Q: The target is a nuclear transport factor 2 family protein from Sphingomonas.

Its sequence: MHRIPAALLILTPLIPVAAQTPTVPDLAELRGAADAFRIAQERGDKAELERLLAPDFLFVRASGRVGDRREFIDGFTAPGIKLDPIRVSDPLLIRVSAEVAIVGGEAWLRGTQNGAALAQHYRFNDTFARRGGRWQVVYTQITPLPL

The starting nanobody: QVQLVETGGGLVQPGGSLRLSCTASGFKLSDYSTNWVRQAPGKGLEWLSGIDAFFDYPYYADSVKGRFTISRDNAKNTLYLQMNSLQPDDTAVYFCAKDKKSGGFSPGGLSYMDYWGQGTQVTVSS

A: All structures and outcomes here are computed predictions, not measurements.

Q: Binder Tyr59, in CDR2, rests against target Leu118 and hydrogen-bonds to Gln120. Can I order p.Tyr59Leu without losing binding?

A: Yes, predicted binding holds about steady. Leucine only grazes target Ala117, Leu118 and Gln120, which suggests the tyrosine's contacts add little here. The starting design remains the baseline, the best design so far.

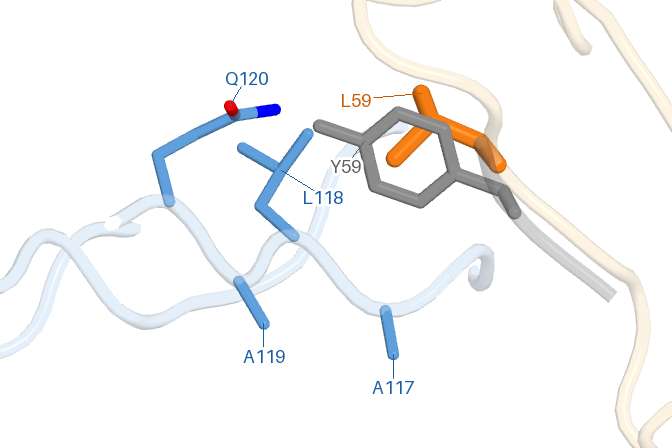
Binder edit p.Tyr59Leu, with the old side chain gray, the new one orange and target residues Ala117 to Gln120 blue. These views use one predicted model apiece and draw its polar contacts as dashes; the text counts only contacts that most of the models share.

Q: In CDR2, binder Phe55 touches target Leu109, Gln120, Tyr122 and Ile142. Binder Tyr57 lies against target Gln120 and His121 and hydrogen-bonds to the backbones of His121 and Leu145. Would p.Phe55Gly + p.Tyr57Ser hurt binding?

A: Yes, it's predicted to hurt badly, and no reliable pose emerges. Removing both rings probably strips away much of the packing against the target's strands, though neither edit can be blamed alone.

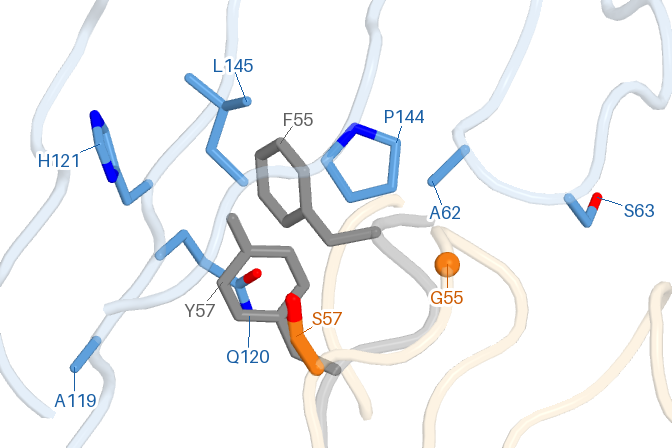
Edits p.Phe55Gly + p.Tyr57Ser, laid onto the earlier pose near target Ala62, Gln120, His121 and Pro144.

Q: Binder Asp31, in CDR1, forms a salt bridge with target Arg65. What happens to affinity with p.Asp31Tyr?

A: Modelled affinity stays about level, so the baseline stands. Tyrosine hydrogen-bonds to target Asp68 and touches Arg70 and Glu71, and binder Ser102 gains a hydrogen bond to target Asp74. These gains may simply offset losing the salt bridge and CDR2 contacts with target Ile142 and Gln120.

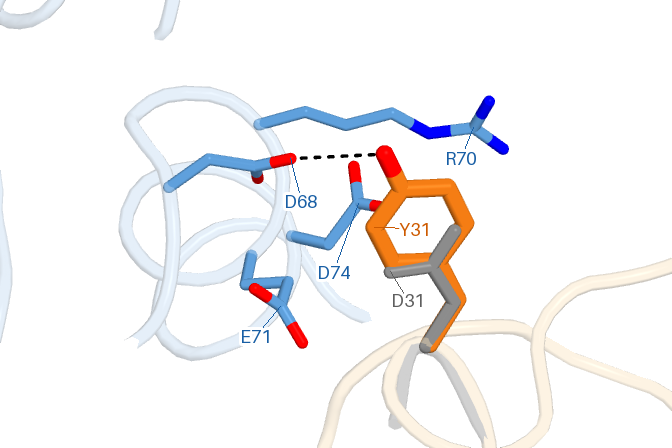
Edit p.Asp31Tyr, with the old binder laid onto the new pose, beside target Asp68, Arg70, Glu71 and Asp74.

Q: Binder Phe105, in CDR3, sits among target Gly75, Phe76, Ile81, Leu83, Leu109 and Leu118, its backbone hydrogen-bonded to Gln113 and Gln120. Tell me what p.Phe105Val does to affinity.

A: It leaves predicted affinity roughly unchanged and isn't kept. Valine touches only target Gly75, so the contacts don't explain why it costs so little.

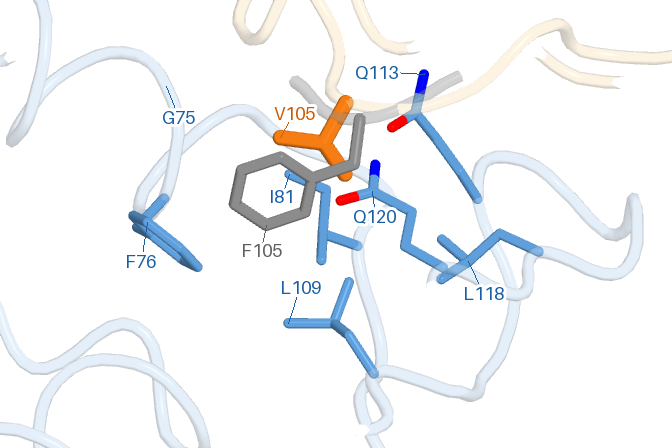
Edit p.Phe105Val, shown with target Gly75, Phe76, Ile81 and Leu118.

Q: Suppose p.Phe105Leu replaces that same ring in its hydrophobic patch. What happens to binding?

A: Computed binding increases, and this variant becomes the baseline. Leucine reaches target Gly75, Phe76, Ile81, Leu83 and Leu118 and keeps the backbone bond to Gln113, while binder Ser106 now meets target Leu118. Leucine may fit the patch more comfortably than a rigid ring while reaching farther than valine.

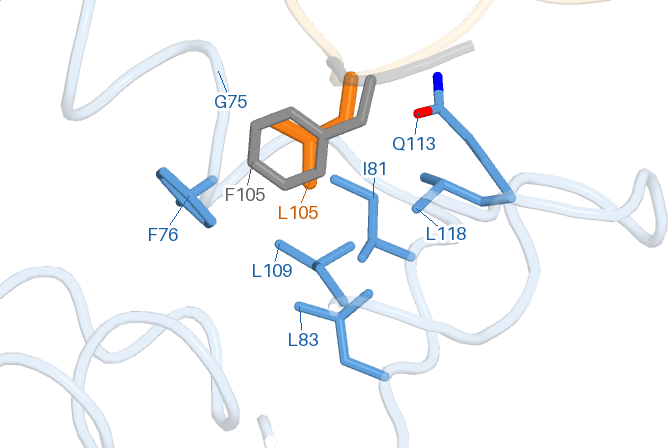
Edit p.Phe105Leu, shown with target Gly75, Phe76, Ile81, Leu83 and Leu118.

Q: Binder Phe54, in CDR2, nestles against target Phe59, Phe72, Gly75 and Phe76, and its backbone hydrogen-bonds to Arg61. By your best estimate, does p.Phe54Asp strengthen, weaken or preserve binding?

A: It weakens it greatly, by this estimate, leaving no trustworthy pose. Burying a carboxylate among aromatic rings is probably costly, on top of the lost packing.

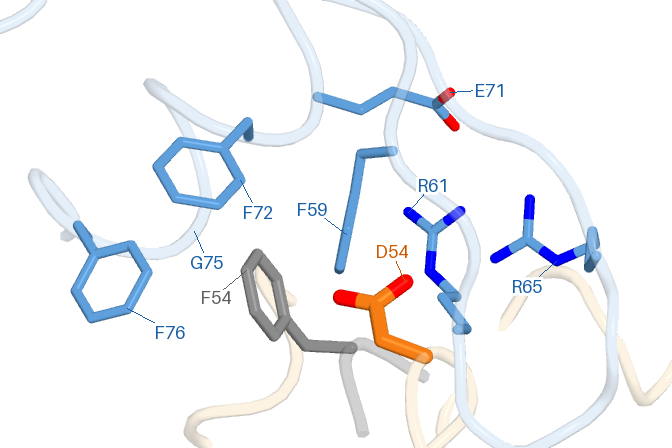
Edit p.Phe54Asp, laid onto the earlier pose near target Phe59, Arg61, Phe72 and Phe76.

Q: Binder Tyr59 hydrogen-bonds to target Gln120. Binder Ser106, in CDR3, touches target Leu118 and bonds through its backbone to Gln113. Can I order p.Tyr59Pro + p.Ser106Ala without worrying about binding?

A: No, binding is expected to drop sharply, and the binder's placement becomes uncertain. Since leucine is tolerated at 59, proline may be distorting the backbone, but the alanine could contribute too.

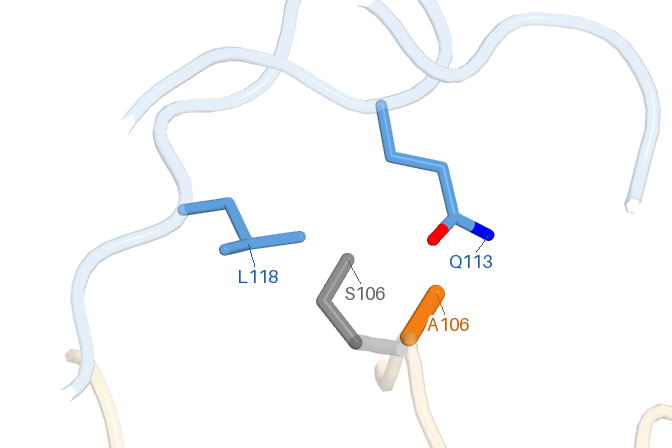
Edit p.Ser106Ala, laid onto the earlier pose beside target Gln113 and Leu118.

Q: In the baseline, binder Phe55 contacts target Gln120, Tyr122 and Ile142, and binder Tyr57 contacts target Gln120. Would p.Phe55Leu + p.Tyr57Phe hurt how the binder sticks?

A: No, it's predicted to help a great deal, and both edits join the baseline. Leu55 touches target Ile142 and forms a backbone-to-backbone hydrogen bond with Ala62. Phe57 spreads across target Gln120, His121, Tyr122 and Pro144. Binder Asp52 and Tyr112 gain hydrogen bonds to target Gln120 and the Asn114 backbone, respectively, though binder Leu105 loses target Leu118. The trimmer hydrophobic pair may let CDR2 settle closer, but each edit's share is unknown.

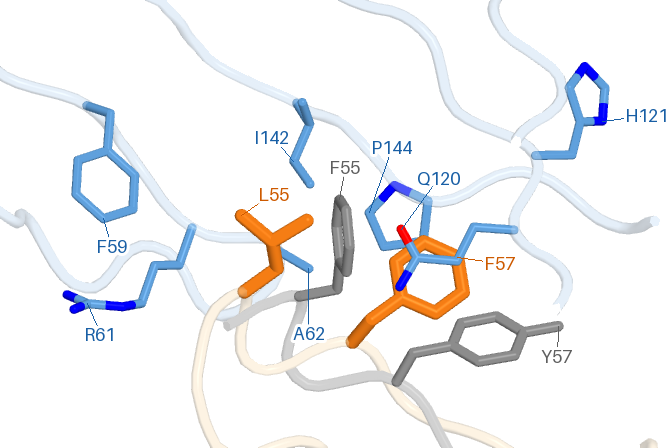
Edits p.Phe55Leu + p.Tyr57Phe, shown with target Ala62, Gln120, His121, Ile142 and Pro144.

Q: Binder Ser106 now touches just target Leu118. What happens to affinity when p.Ser106Arg is introduced?

A: Predicted affinity holds about steady, so serine stays. Arginine lies along target Ala116 and Leu118 and hydrogen-bonds to Gln113 and the Ala117 backbone, and CDR2 gains some packing. The hydrogen bonds from binder Asp52 and Tyr112 disappear, perhaps cancelling the benefit.

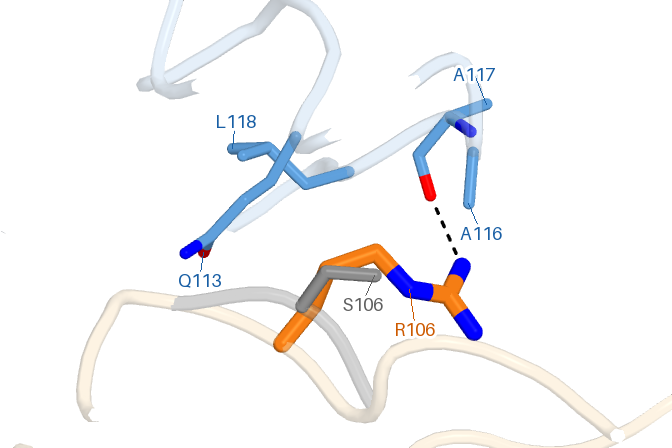
Edit p.Ser106Arg, shown with target Gln113, Ala116, Ala117 and Leu118.

Q: Binder Phe57 covers target Gln120, His121, Tyr122 and Pro144. Tell me what p.Phe57His does to affinity.

A: It lowers modelled affinity steeply. Histidine instead hydrogen-bonds to the target's Ala119 backbone and touches Leu147, and the pose shifts. Binder Asp31 pairs with target Arg65, while binder Phe54 trades target Arg61, Phe72 and Gly75 for Tyr122 and Ile142. The smaller, more polar ring seems unable to hold CDR2 in place.

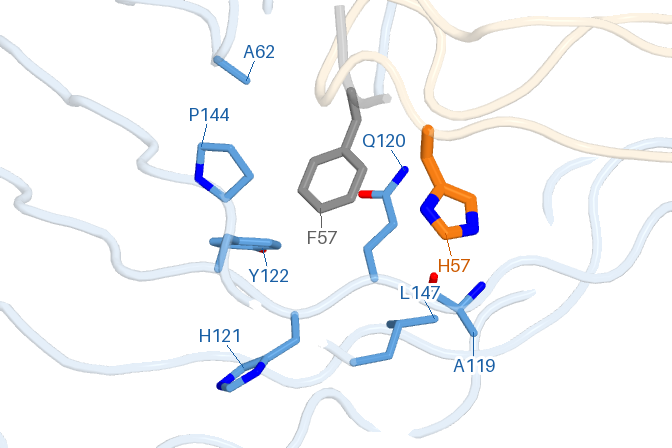
Edit p.Phe57His, shown with target Ala119, Gln120, Tyr122, Pro144 and Leu147.

Q: Binder Phe54 occupies the target's aromatic cluster, and binder Ser106 meets target Leu118. Would you estimate that p.Phe54Ile + p.Ser106Asn strengthens, weakens or preserves binding?

A: It weakens it considerably, by this prediction. Isoleucine keeps target Arg61, Gly75 and Phe76 but misses Phe59 and Phe72. Asparagine adds hydrogen bonds to the target's Ala116 and Ala117 backbones, while binder Asp52 loses its bond to target Gln120. Lost aromatic packing is a plausible cause, although the edits aren't separated.

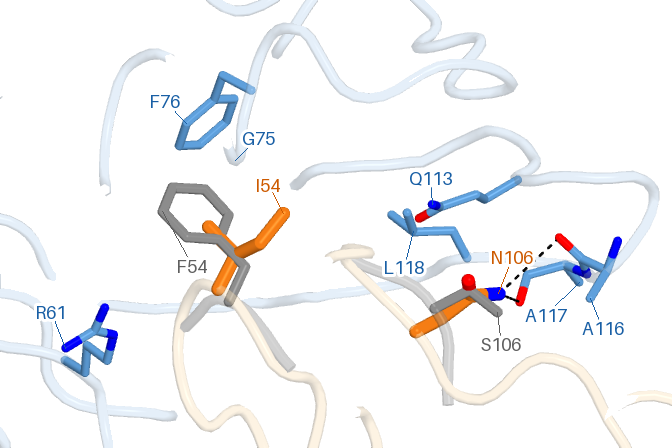
Edits p.Phe54Ile + p.Ser106Asn, shown with target Arg61, Phe76, Ala116, Ala117 and Leu118.

Q: Binder Asp56, in CDR2, touches target Arg61, hydrogen-bonds to Ser63 and forms a salt bridge with Arg65. Can I order p.Asp56Gln without losing binding?

A: No, predicted binding falls a long way, with no dependable pose. Glutamine is longer and neutral, so it probably can't replace a compact negative charge beside those arginines.

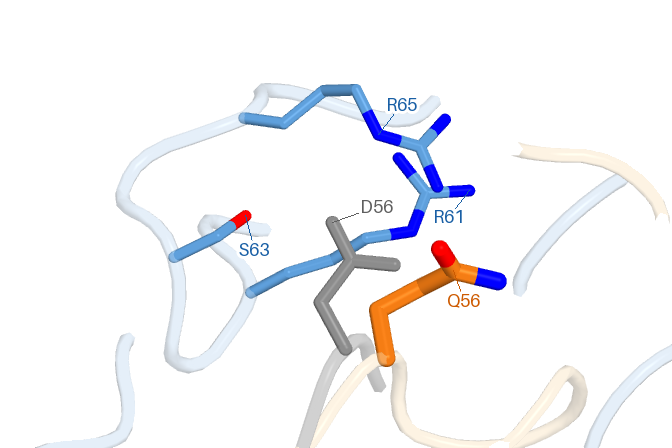
Edit p.Asp56Gln, laid onto the earlier pose beside target Arg61, Ser63 and Arg65.

Q: Binder Asp52, also in CDR2, hydrogen-bonds to target Gln120, part of the surface under binder Phe57. Would p.Asp52Glu + p.Phe57Glu hurt binding?

A: Yes, it's expected to hurt severely, and the pose is too uncertain to read. A charge at 57 probably sacrifices the ring's packing, and the longer acid at 52 may also fit poorly.

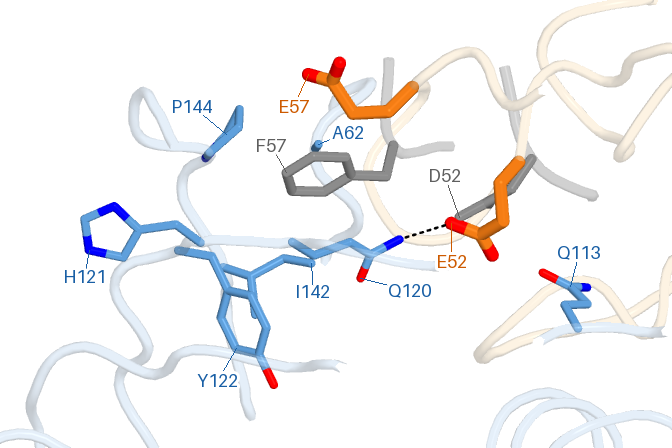
Edits p.Asp52Glu + p.Phe57Glu, shown with target Gln120, His121, Tyr122 and Pro144.

Q: Binder Phe54 faces the target's phenylalanines, and binder Asp56 pairs with target Arg65. Suppose I introduce p.Phe54Tyr + p.Asp56Thr. What happens to binding?

A: Computed binding decreases sharply, with no convincing pose. A hydroxyl in the hydrophobic cluster, the missing negative charge, or both could be responsible.

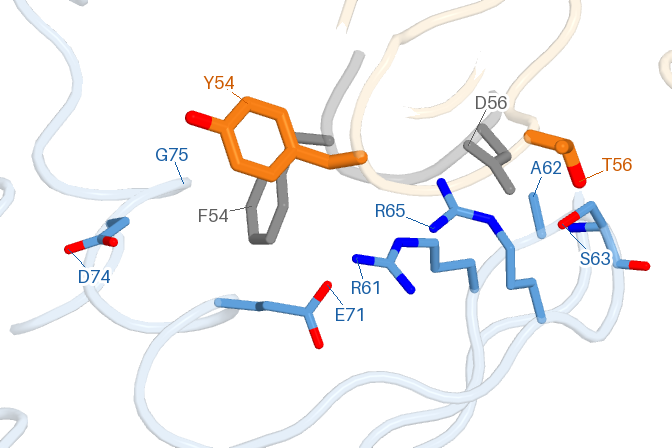
Edits p.Phe54Tyr + p.Asp56Thr, laid onto the earlier pose near target Arg61, Ser63, Arg65 and Gly75.

Q: Binder Ser106 still rests against target Leu118. What happens to affinity with p.Ser106Thr?

A: Predicted affinity rises, and the edit is kept. Threonine contacts target Ala116, Ala117 and Leu118 and hydrogen-bonds to the Ala117 backbone. Binder Leu105 regains target Leu118 but loses Leu83. Arginine and asparagine reach this strand too, so threonine's advantage may be doing so while the bond from binder Asp52 survives.

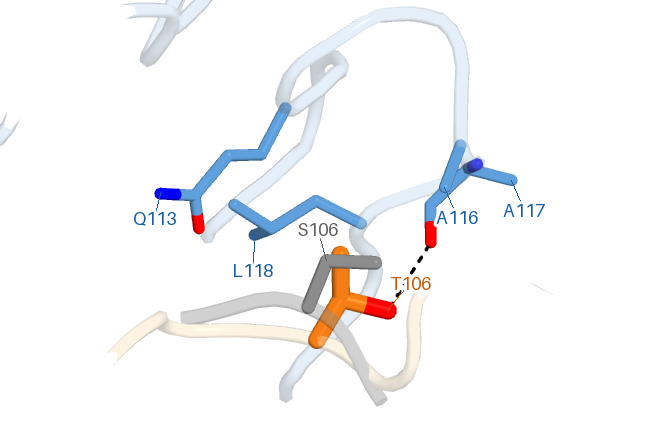
Edit p.Ser106Thr, shown with target Gln113, Ala116, Ala117 and Leu118.

Q: Which design is best overall?

A: The one carrying p.Phe55Leu + p.Tyr57Phe + p.Phe105Leu + p.Ser106Thr. It is predicted to bind far better than the start, with a confidently modelled interface.

Its sequence: QVQLVETGGGLVQPGGSLRLSCTASGFKLSDYSTNWVRQAPGKGLEWLSGIDAFLDFPYYADSVKGRFTISRDNAKNTLYLQMNSLQPDDTAVYFCAKDKKSGGLTPGGLSYMDYWGQGTQVTVSS

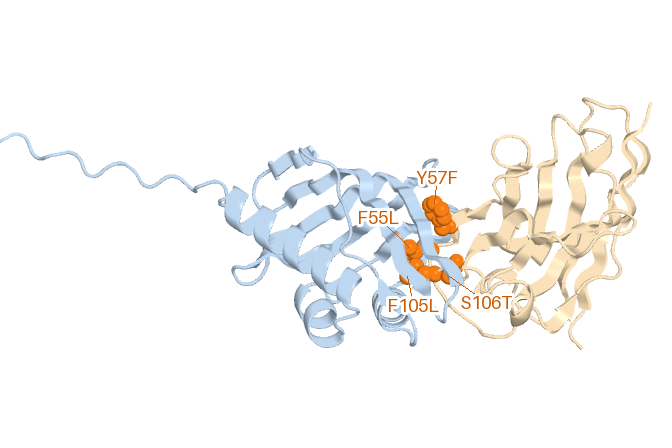
The final complex, with the target pale blue, the binder pale orange and side chains that differ from the start as orange spheres.

Q: What does this target want from a binder?

A: The predictions favor an interface carried by binder positions 54 to 57 in CDR2 and 105 and 106 in CDR3. In CDR2, they favor phenylalanine at 54 for the target's aromatic cluster, aspartate at 56 for target Ser63 and Arg65, and leucine at 55 together with phenylalanine at 57 against the strands. In CDR3, they favor leucine at 105 for the hydrophobic patch around target Phe76 and Ile81, and threonine at 106 to pack and hydrogen-bond along target Ala116 to Leu118.

Binder positions 31 and 59 look more tolerant, though proline at 59 is suspect. The predictions argue against putting a charge at 54, neutralizing 56, placing histidine or other strongly polar residues at 57, or cutting 55 and 57 down to tiny residues.